The target is the bacterial HTH-type transcriptional regulator DdrOC.

Target sequence: MSEQLREAIARFLAELRARRQWTLRELAERSGLSIAYVSELEHARKLPTLEALAQLAQAYEVSLADFLRALAARLDGRDASEPACSAGADLDEDERAELERYCAYLRWRRAYRAGTSERG

Starting minibinder: SEQEELDEYYDFARDGLSNGYMSFDDLFDFVRENEGDEEIAGQILTLLRTAEDLYNTGRPDLRDLASYIVAQVIAEYRELFAEFVRRVRAAQ

The two are predicted to dock like this:
């Protein structure tokens, strides 16, 4: 059971970091975690502590509660989307496309505020 | 080790919630009654309510995550929850 959870958390963390185009060093610097510890999490070698989860959430500028809800969405095999982007499962194709564009805008805006010009 | 402690609290939370030896209301009441710092209590309660929401979906993997969140809270605030864990274990 915990192996499956470790793997899901690892994938979630790697996907979030990839969207930000952060290196492991950059994520470590922003979160205050060691590079080795972040690597162990992304390789599913450890479950993060609550403190580590809070530090990761802070690095991504979301509350710990919202971070955990995003992780929960990933556990179902759904794309690890930002909370605002997970709400569209019952929409038609046009509405879903519009939601995805708005979610992309929000991701871009957040990345722009953090000094990145690329969309996540 | 820290990971062994988390595994033990995970088993405790999963078994306690699934078998009815504890409930989320038990956890909420304990925090309100035993943590006097309102900011800390609010942080804990927010996390426990998140876990409750996930648990109540009924999906097995979300229940696992909820149990993990409860375990993490207990481990992080082990001095606060020591009495709670002892009471639940004694009632089993």
């Amino acid at each position: 059971m915990s192996e499956q959870l470790r793997e899901a958390i690892a994938r979630f963390l790697a996907e979030l970091r990839a969207r930000r185009q952060w290196t492991l060093r950059e994520l470590a610097e922003r979160s205050g975690l060691s590079i080795a510890y972040v690597s162990e999490l992304e390789h599913a070698r450890k479950l993060p502590t609550l403190e580590a989860l809070a530090q990761l959430a802070q690095a991504y500028e979301v509350s710990l509660a919202d971070f955990l809800r995003a992780l929960a969405a990933r556990l179902d095999g759904r794309d690890a989307s930002e909370p605002a982007c997970s709400a569209g499962a019952d929409l038609d194709e046009d509405e879903r496309a519009e939601l995805e564009r708005y979610c992309a805008y929000l991701r871009w805006r957040r990345a722009y505020r953090a000094g990145t010009s690329e969309r996540g | 080790s820290e990971q062994e402690e988390l595994d033990e609290y995970y088993d405790f939370a999963r078994d306690g919630l699934s078998n009815g030896y504890m409930s989320f209301d038990d956890l909420f009441d304990f925090v309100r009654e035993n943590e006097g710092d309102e900011e800390i209590a609010g942080q804990i309660l927010t996390l426990l309510r998140t876990a409750e929401d996930l648990y109540n979906t009924g999906r097995p993997d979300l229940r696992d995550l909820a149990s993990y969140i409860v375990a993490q809270v207990i481990a992080e605030y082990r001095e606060l929850f020591a009495e709670f864990v002892r009471r639940v274990r004694a009632a089993q």

All structures and binding changes described here are computed predictions, not measurements.

## Asp7Glu and Glu76His

In the starting binder, Asp7 on helix 1 grazes target Ser2 and Leu47, while Glu76 on helix 4 rests against target Leu50, close to target Glu51. Replacing both, as Asp7Glu and Glu76His, is predicted to be very helpful, and this mutant becomes the incumbent, the best design so far and the base for further replacements.

Glu7 forms a hydrogen bond with target Ser2 and a salt bridge with target Arg6. His76 keeps the Leu50 contact and removes a negative charge near Glu51. Either the new bonds or the relief of repulsion could explain the gain.

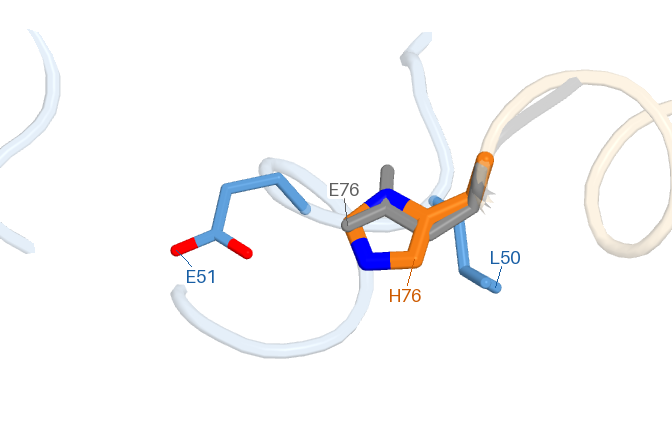
Glu76His with target Leu50 and Glu51, the old binder overlaid on the new pose (old side chain gray, new orange, target residues blue). In every panel, a dashed line is a polar contact in that particular model; a bond that most other predictions lack is treated as absent in the text.

## Arg14Leu

Arg14Leu replaces a helix 1 residue that only brushes target Met1. The change is predicted to be harmless, and the incumbent stands. Leucine lies more closely against Met1, but that contact apparently adds little.

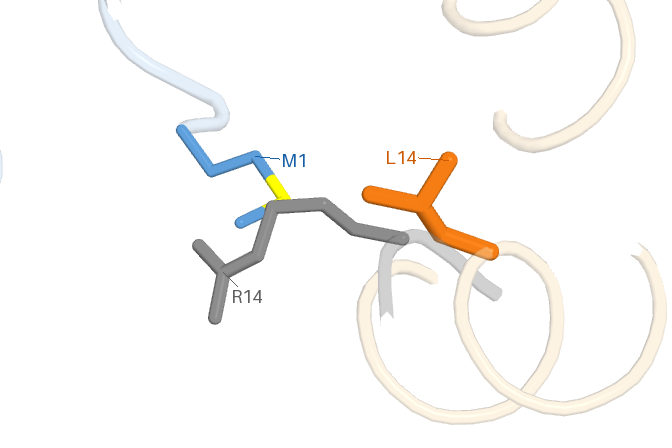
Arg14Leu beside target Met1.

## Arg49Asn

Binder Arg49, on helix 3, has no consistent partner on the target. Arg49Asn is predicted to be neutral and is not kept. Asparagine also finds no lasting contact, which probably explains the indifference.

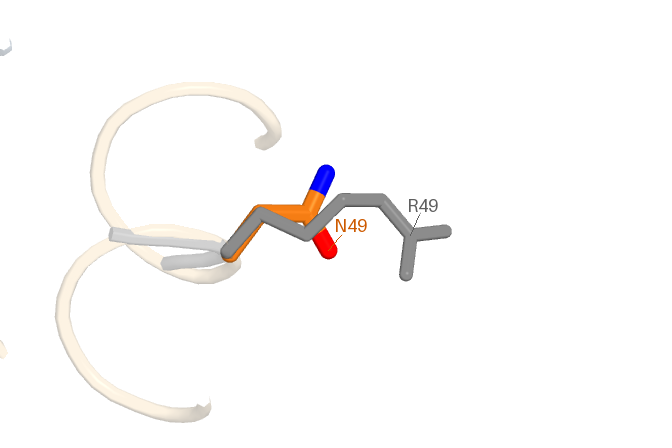
Arg49Asn, with no target residue near enough to draw.

## Arg49Trp

Arg49Trp exchanges the same unengaged arginine for a large aromatic residue. This too is predicted to be harmless, leaving the incumbent unchanged. Even tryptophan makes no stable contact, suggesting that the position lies outside the interface.

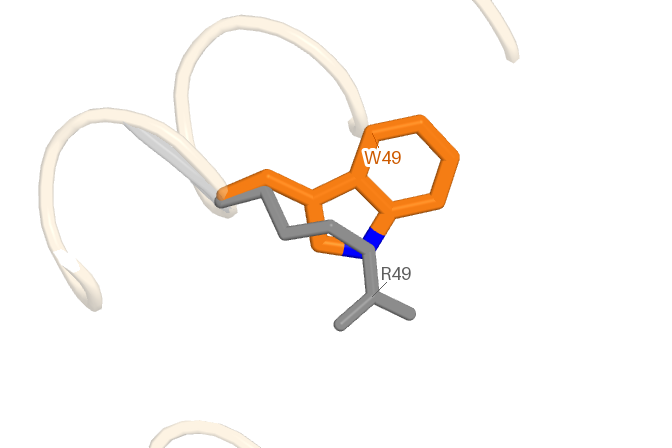
Arg49Trp, with no target residue in range.

## Leu47Thr and Thr50Ser

On binder helix 3, Leu47 meets target Leu50 and Leu64, and Thr50 lies against target Arg69. Together, Leu47Thr and Thr50Ser are predicted to be very harmful and are discarded. The mutant cannot be placed reliably on the target. Both replacements remove nonpolar surface, a plausible cause, though their shares cannot be separated.

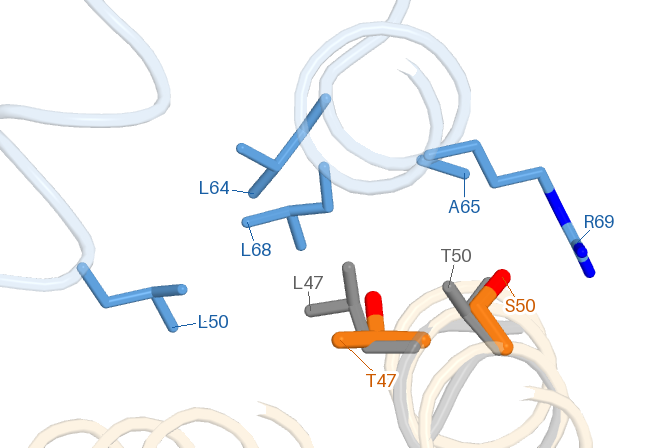
Leu47Thr and Thr50Ser overlaid on the earlier pose, near target Leu50, Leu64 and Arg69.

## Leu62Ser and Tyr68Trp

Leu62Ser and Tyr68Trp both alter helix 4. Leu62 touches target Ala72 and Leu75. Tyr68 sits among target Leu5, Ile9, Leu47, Pro48 and Leu53, and hydrogen-bonds to the Pro48 backbone. The pair is predicted to be harmful and is dropped.

Ser62 trades its nonpolar contacts for a hydrogen bond to target Asp76, while Trp68 loses Leu53 and the backbone bond. Either loss could be responsible.

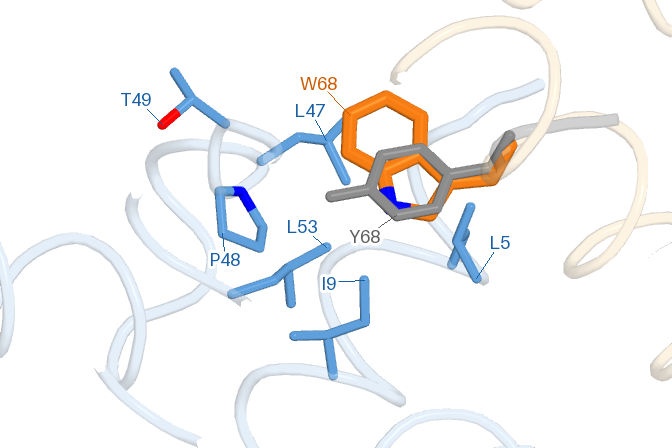
Tyr68Trp among target Leu5, Ile9, Leu47, Pro48 and Leu53.

## Arg59Leu

Arg59, in a binder loop, lies against target Asp76. Arg59Leu is predicted to be strongly harmful, so arginine stays. Leucine hardly reaches Asp76, although binder Tyr10 gains contact with target Ser2. The acidic aspartate probably favors a long, positively charged neighbor.

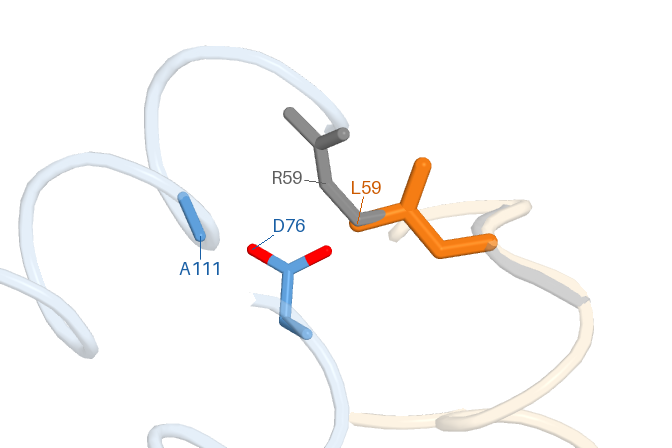
Arg59Leu with target Asp76 and Ala111, the old binder overlaid on the new pose.

## Arg59Val and Asp61Gly

Arg59Val removes the same partner of target Asp76, and Asp61Gly alters a helix 4 residue that skims target Leu75. The combination is predicted to be harmful, and the incumbent holds. Val59 and Gly61 make only marginal contact with those residues, while binder Tyr10 and Leu62 pick up target Ser2 and Asp76, respectively. Losing arginine is again a likely cost, and glycine may also loosen the helix.

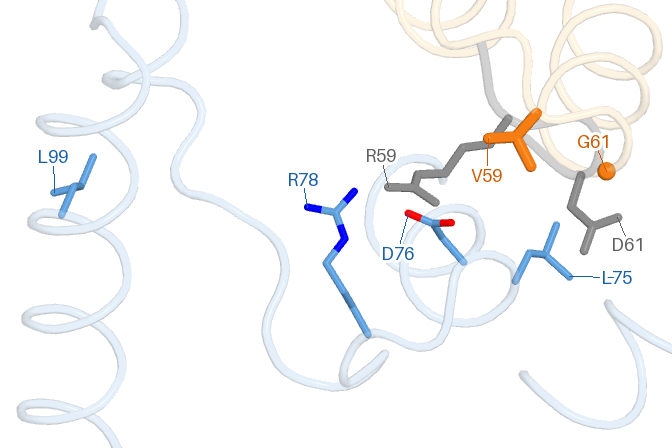
Arg59Val and Asp61Gly near target Leu75 and Asp76.

## Leu65Asp

Leu65 on binder helix 4 nestles against target Leu71, Ala72 and Leu75. Predicted to be very harmful, Leu65Asp is rejected. No dependable bound arrangement emerges, probably because burying a carboxylate against this nonpolar patch strips away its water without compensation.

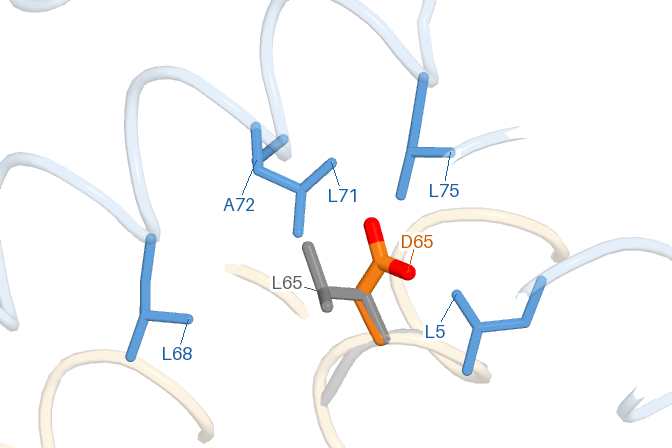
Leu65Asp overlaid on the earlier pose, near target Leu71, Ala72 and Leu75.

## Leu65Val

Leu65Val offers the same target patch a shorter hydrophobic side chain. It is predicted to be harmful, and leucine is retained. Valine holds target Leu75 but loses Leu71 and Ala72, so reach appears to matter along with hydrophobicity.

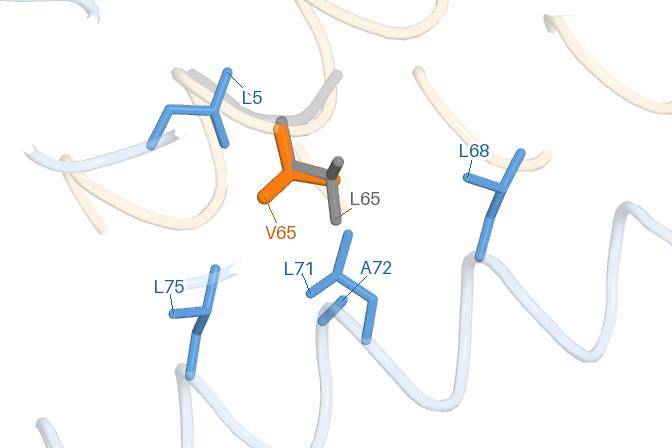
Leu65Val with target Leu71, Ala72 and Leu75.

## Leu47Met and Leu65Phe

Leu47Met alters the binder's contact with target Leu50 and Leu64, and Leu65Phe its contact with target Leu71, Ala72 and Leu75. The double replacement is predicted to be very harmful and is not adopted. Both residues keep their partners and add target Leu68, and Phe65 also reaches target Leu5. These contacts do not explain the loss.

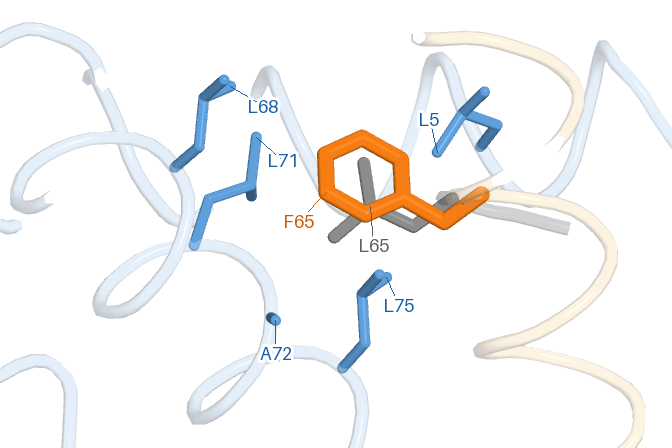
Leu65Phe among target Leu5, Leu68, Leu71, Ala72 and Leu75.

## Ile69Tyr

Binder Ile69, on helix 4, rests on target Leu68. Ile69Tyr is predicted to be severely harmful, and the incumbent remains. The modelled complex is too uncertain to assign contacts. A long aromatic side chain with a polar tip may fit this nonpolar site poorly.

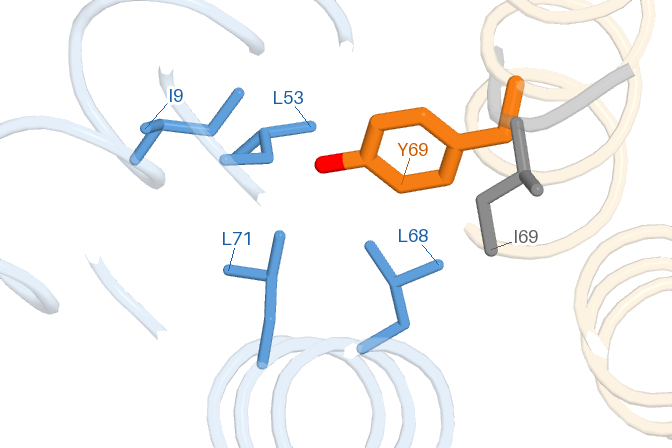
Ile69Tyr with target Ile9, Leu53, Leu68 and Leu71.

## Thr46Tyr

Thr46Tyr enlarges a helix 3 residue that just reaches target Ala65. The replacement is predicted to be very harmful and is set aside. Tyrosine makes fuller contact with Ala65, which alone does not account for the result; its bulk may disturb the neighboring fit.

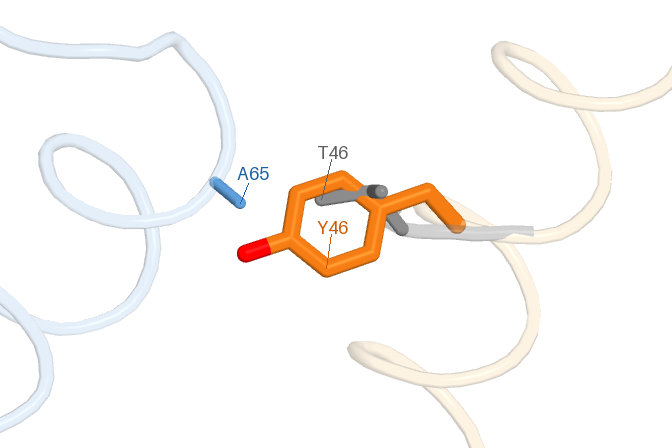
Thr46Tyr beside target Ala65.

## Gln72Leu

Gln72 on binder helix 4 hydrogen-bonds to the backbone of target Pro48 and Leu50 and lies against target Thr49 and Leu50. Gln72Leu is predicted to be very helpful, making this mutant the incumbent.

Leucine gives up the hydrogen bonds but stays against Thr49 and Leu50, and binder Tyr10 gains contacts with target Ser2 and Leu5. The site probably suits a nonpolar side chain, with glutamine's bonds failing to repay the cost of burying its amide.

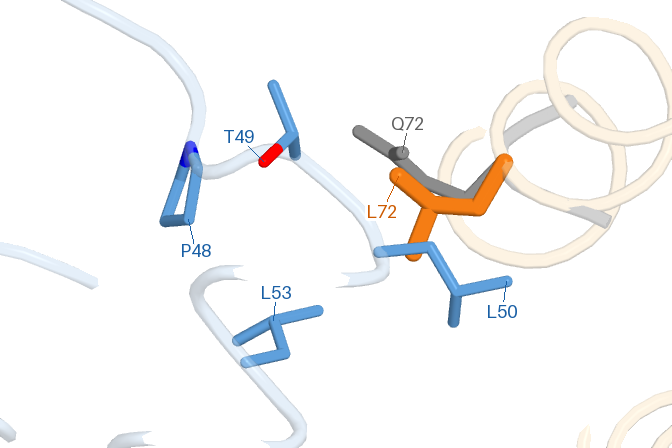
Gln72Leu with target Pro48, Thr49, Leu50 and Leu53.

## Thr50Val

Thr50Val swaps a hydroxyl for a methyl group where binder helix 3 meets target Arg69. It is predicted to be helpful and joins the incumbent. Valine preserves that contact, and binder Arg14 settles against target Met1. Similar in shape to threonine but less polar, valine may better match the hydrocarbon portion of Arg69.

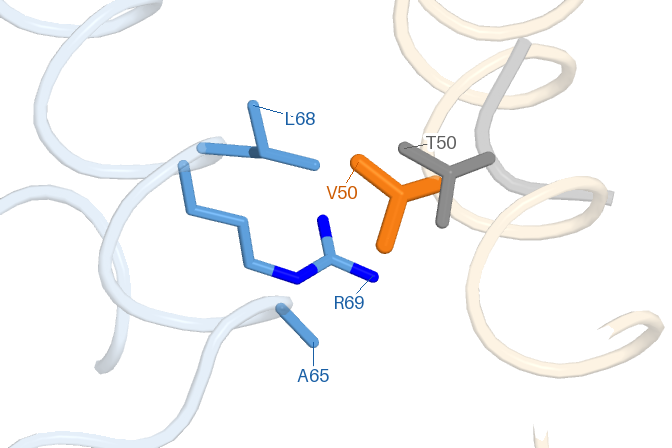
Thr50Val with target Ala65, Leu68 and Arg69.

## Tyr10Phe

Tyr10 on binder helix 1 now covers target Met1, Ser2 and Leu5. Removing its hydroxyl through Tyr10Phe is predicted to be harmless, but is not carried forward. The ring keeps Ser2 and Leu5 while losing Met1, so the hydroxyl seems dispensable.

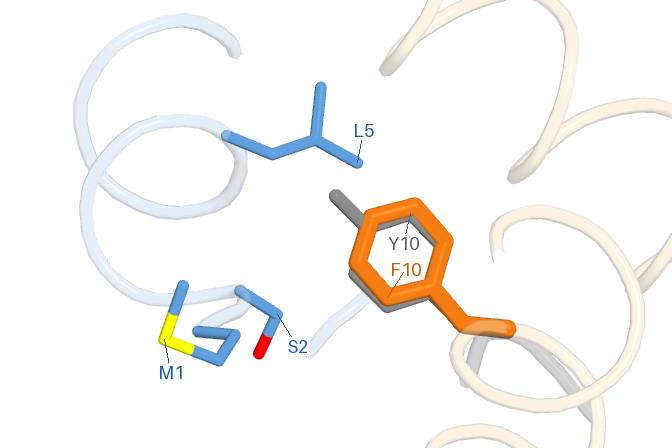
Tyr10Phe with target Met1, Ser2 and Leu5.

## Asp53Glu

Asp53Glu lengthens a helix 3 residue that forms a salt bridge with target Arg69. The effect is predicted to be neutral, and the incumbent keeps aspartate. Glutamate only grazes Arg69, suggesting that the bridge contributes little.

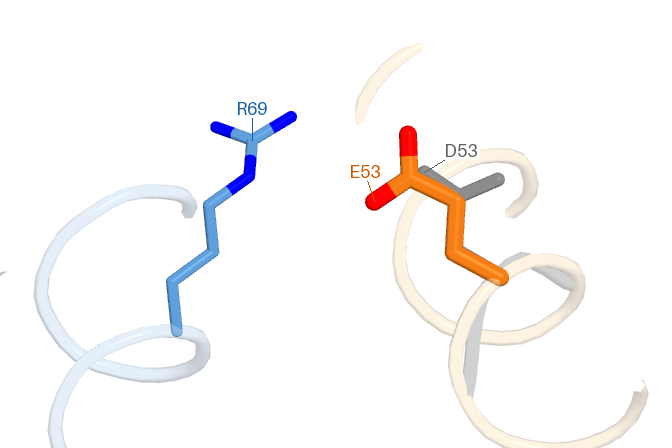
Asp53Glu with target Arg69, the old binder overlaid on the new pose.

## Glu7Arg

Glu7Arg reverses the charge of the helix 1 residue bonded to target Ser2 and Arg6. The reversal is predicted to be harmless, and the incumbent is unchanged.

Arg7 loses both bonds and leans on target Met1. Binder Tyr68 gains packing against target Pro48, while binder Leu6 leaves target Leu47 and binder Tyr10 leaves target Ser2 and Leu5. This tolerance hints that Glu76His drove the earlier joint gain, although no mutant isolates it.

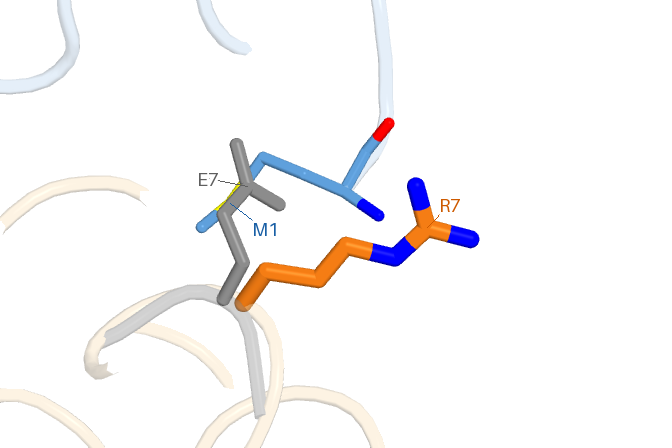
Glu7Arg with target Met1, the old binder overlaid on the new pose.

## Asp61Leu and Ile69Trp

On binder helix 4, Asp61 lightly touches target Leu75 and Ile69 contacts target Leu68. Combining Asp61Leu with Ile69Trp is predicted to be harmful, and neither is kept.

Leu61 reaches target Gln4, Leu5 and Leu75, Trp69 stays on Leu68, and binder Leu65 adds target Leu5. However, binder Glu7 loses its bond to target Ser2, and binder Tyr10 loses target Ser2 and Leu5. Glu7Arg tolerates those same losses, so crowding at position 69 is a plausible cause, though Asp61Leu may contribute.

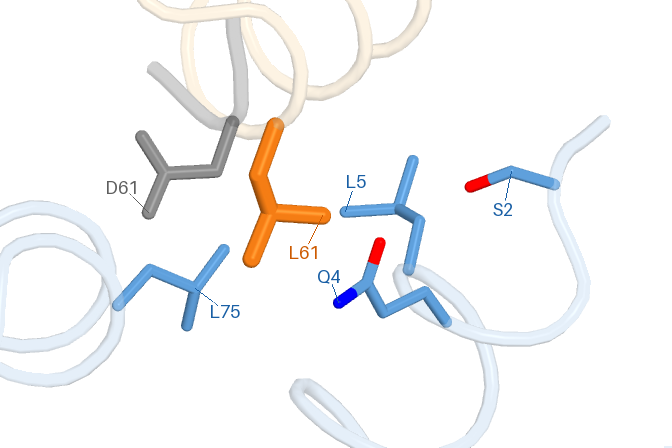
Asp61Leu with target Ser2, Gln4, Leu5 and Leu75.

## The resulting design

The best design carries Asp7Glu, Thr50Val, Gln72Leu and Glu76His, and is predicted to bind far better than the start, with a confidently modelled interface.

Final sequence: SEQEELEEYYDFARDGLSNGYMSFDDLFDFVRENEGDEEIAGQILTLLRVAEDLYNTGRPDLRDLASYIVALVIAHYRELFAEFVRRVRAAQ

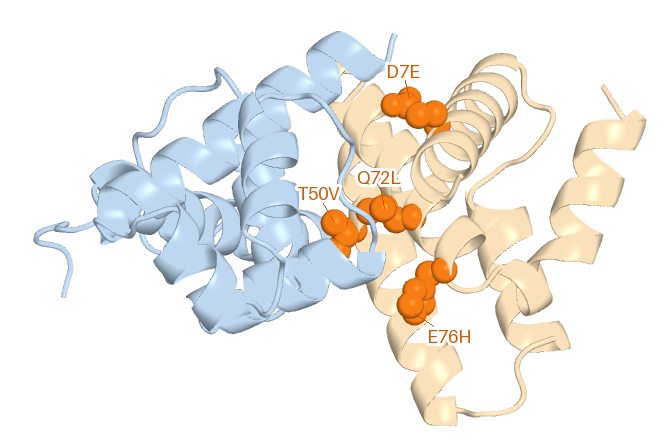
The final complex, with the target pale blue, the binder pale orange and side chains that differ from the start as orange spheres.

The predictions favor a closely fitted, nonpolar face on binder helices 3 and 4. Single replacements support Leu65 against target Leu71, Ala72 and Leu75, Ile69 against target Leu68, Leu72 against target Thr49, Leu50 and Leu53, and Val50 against target Arg69. Paired replacements suggest, less firmly, keeping binder Leu47, Leu62 and Tyr68. Beside this face, the predictions favor Arg59 opposite target Asp76 and probably a nonacidic residue at position 76, near target Glu51.

Binder positions 7, 10, 14, 49 and 53 tolerate the single replacements tried. The predictions disfavor a negative or shortened side chain at 65, loss of arginine at 59, and large aromatic residues at 46, 69 and possibly 65, even where they add contacts.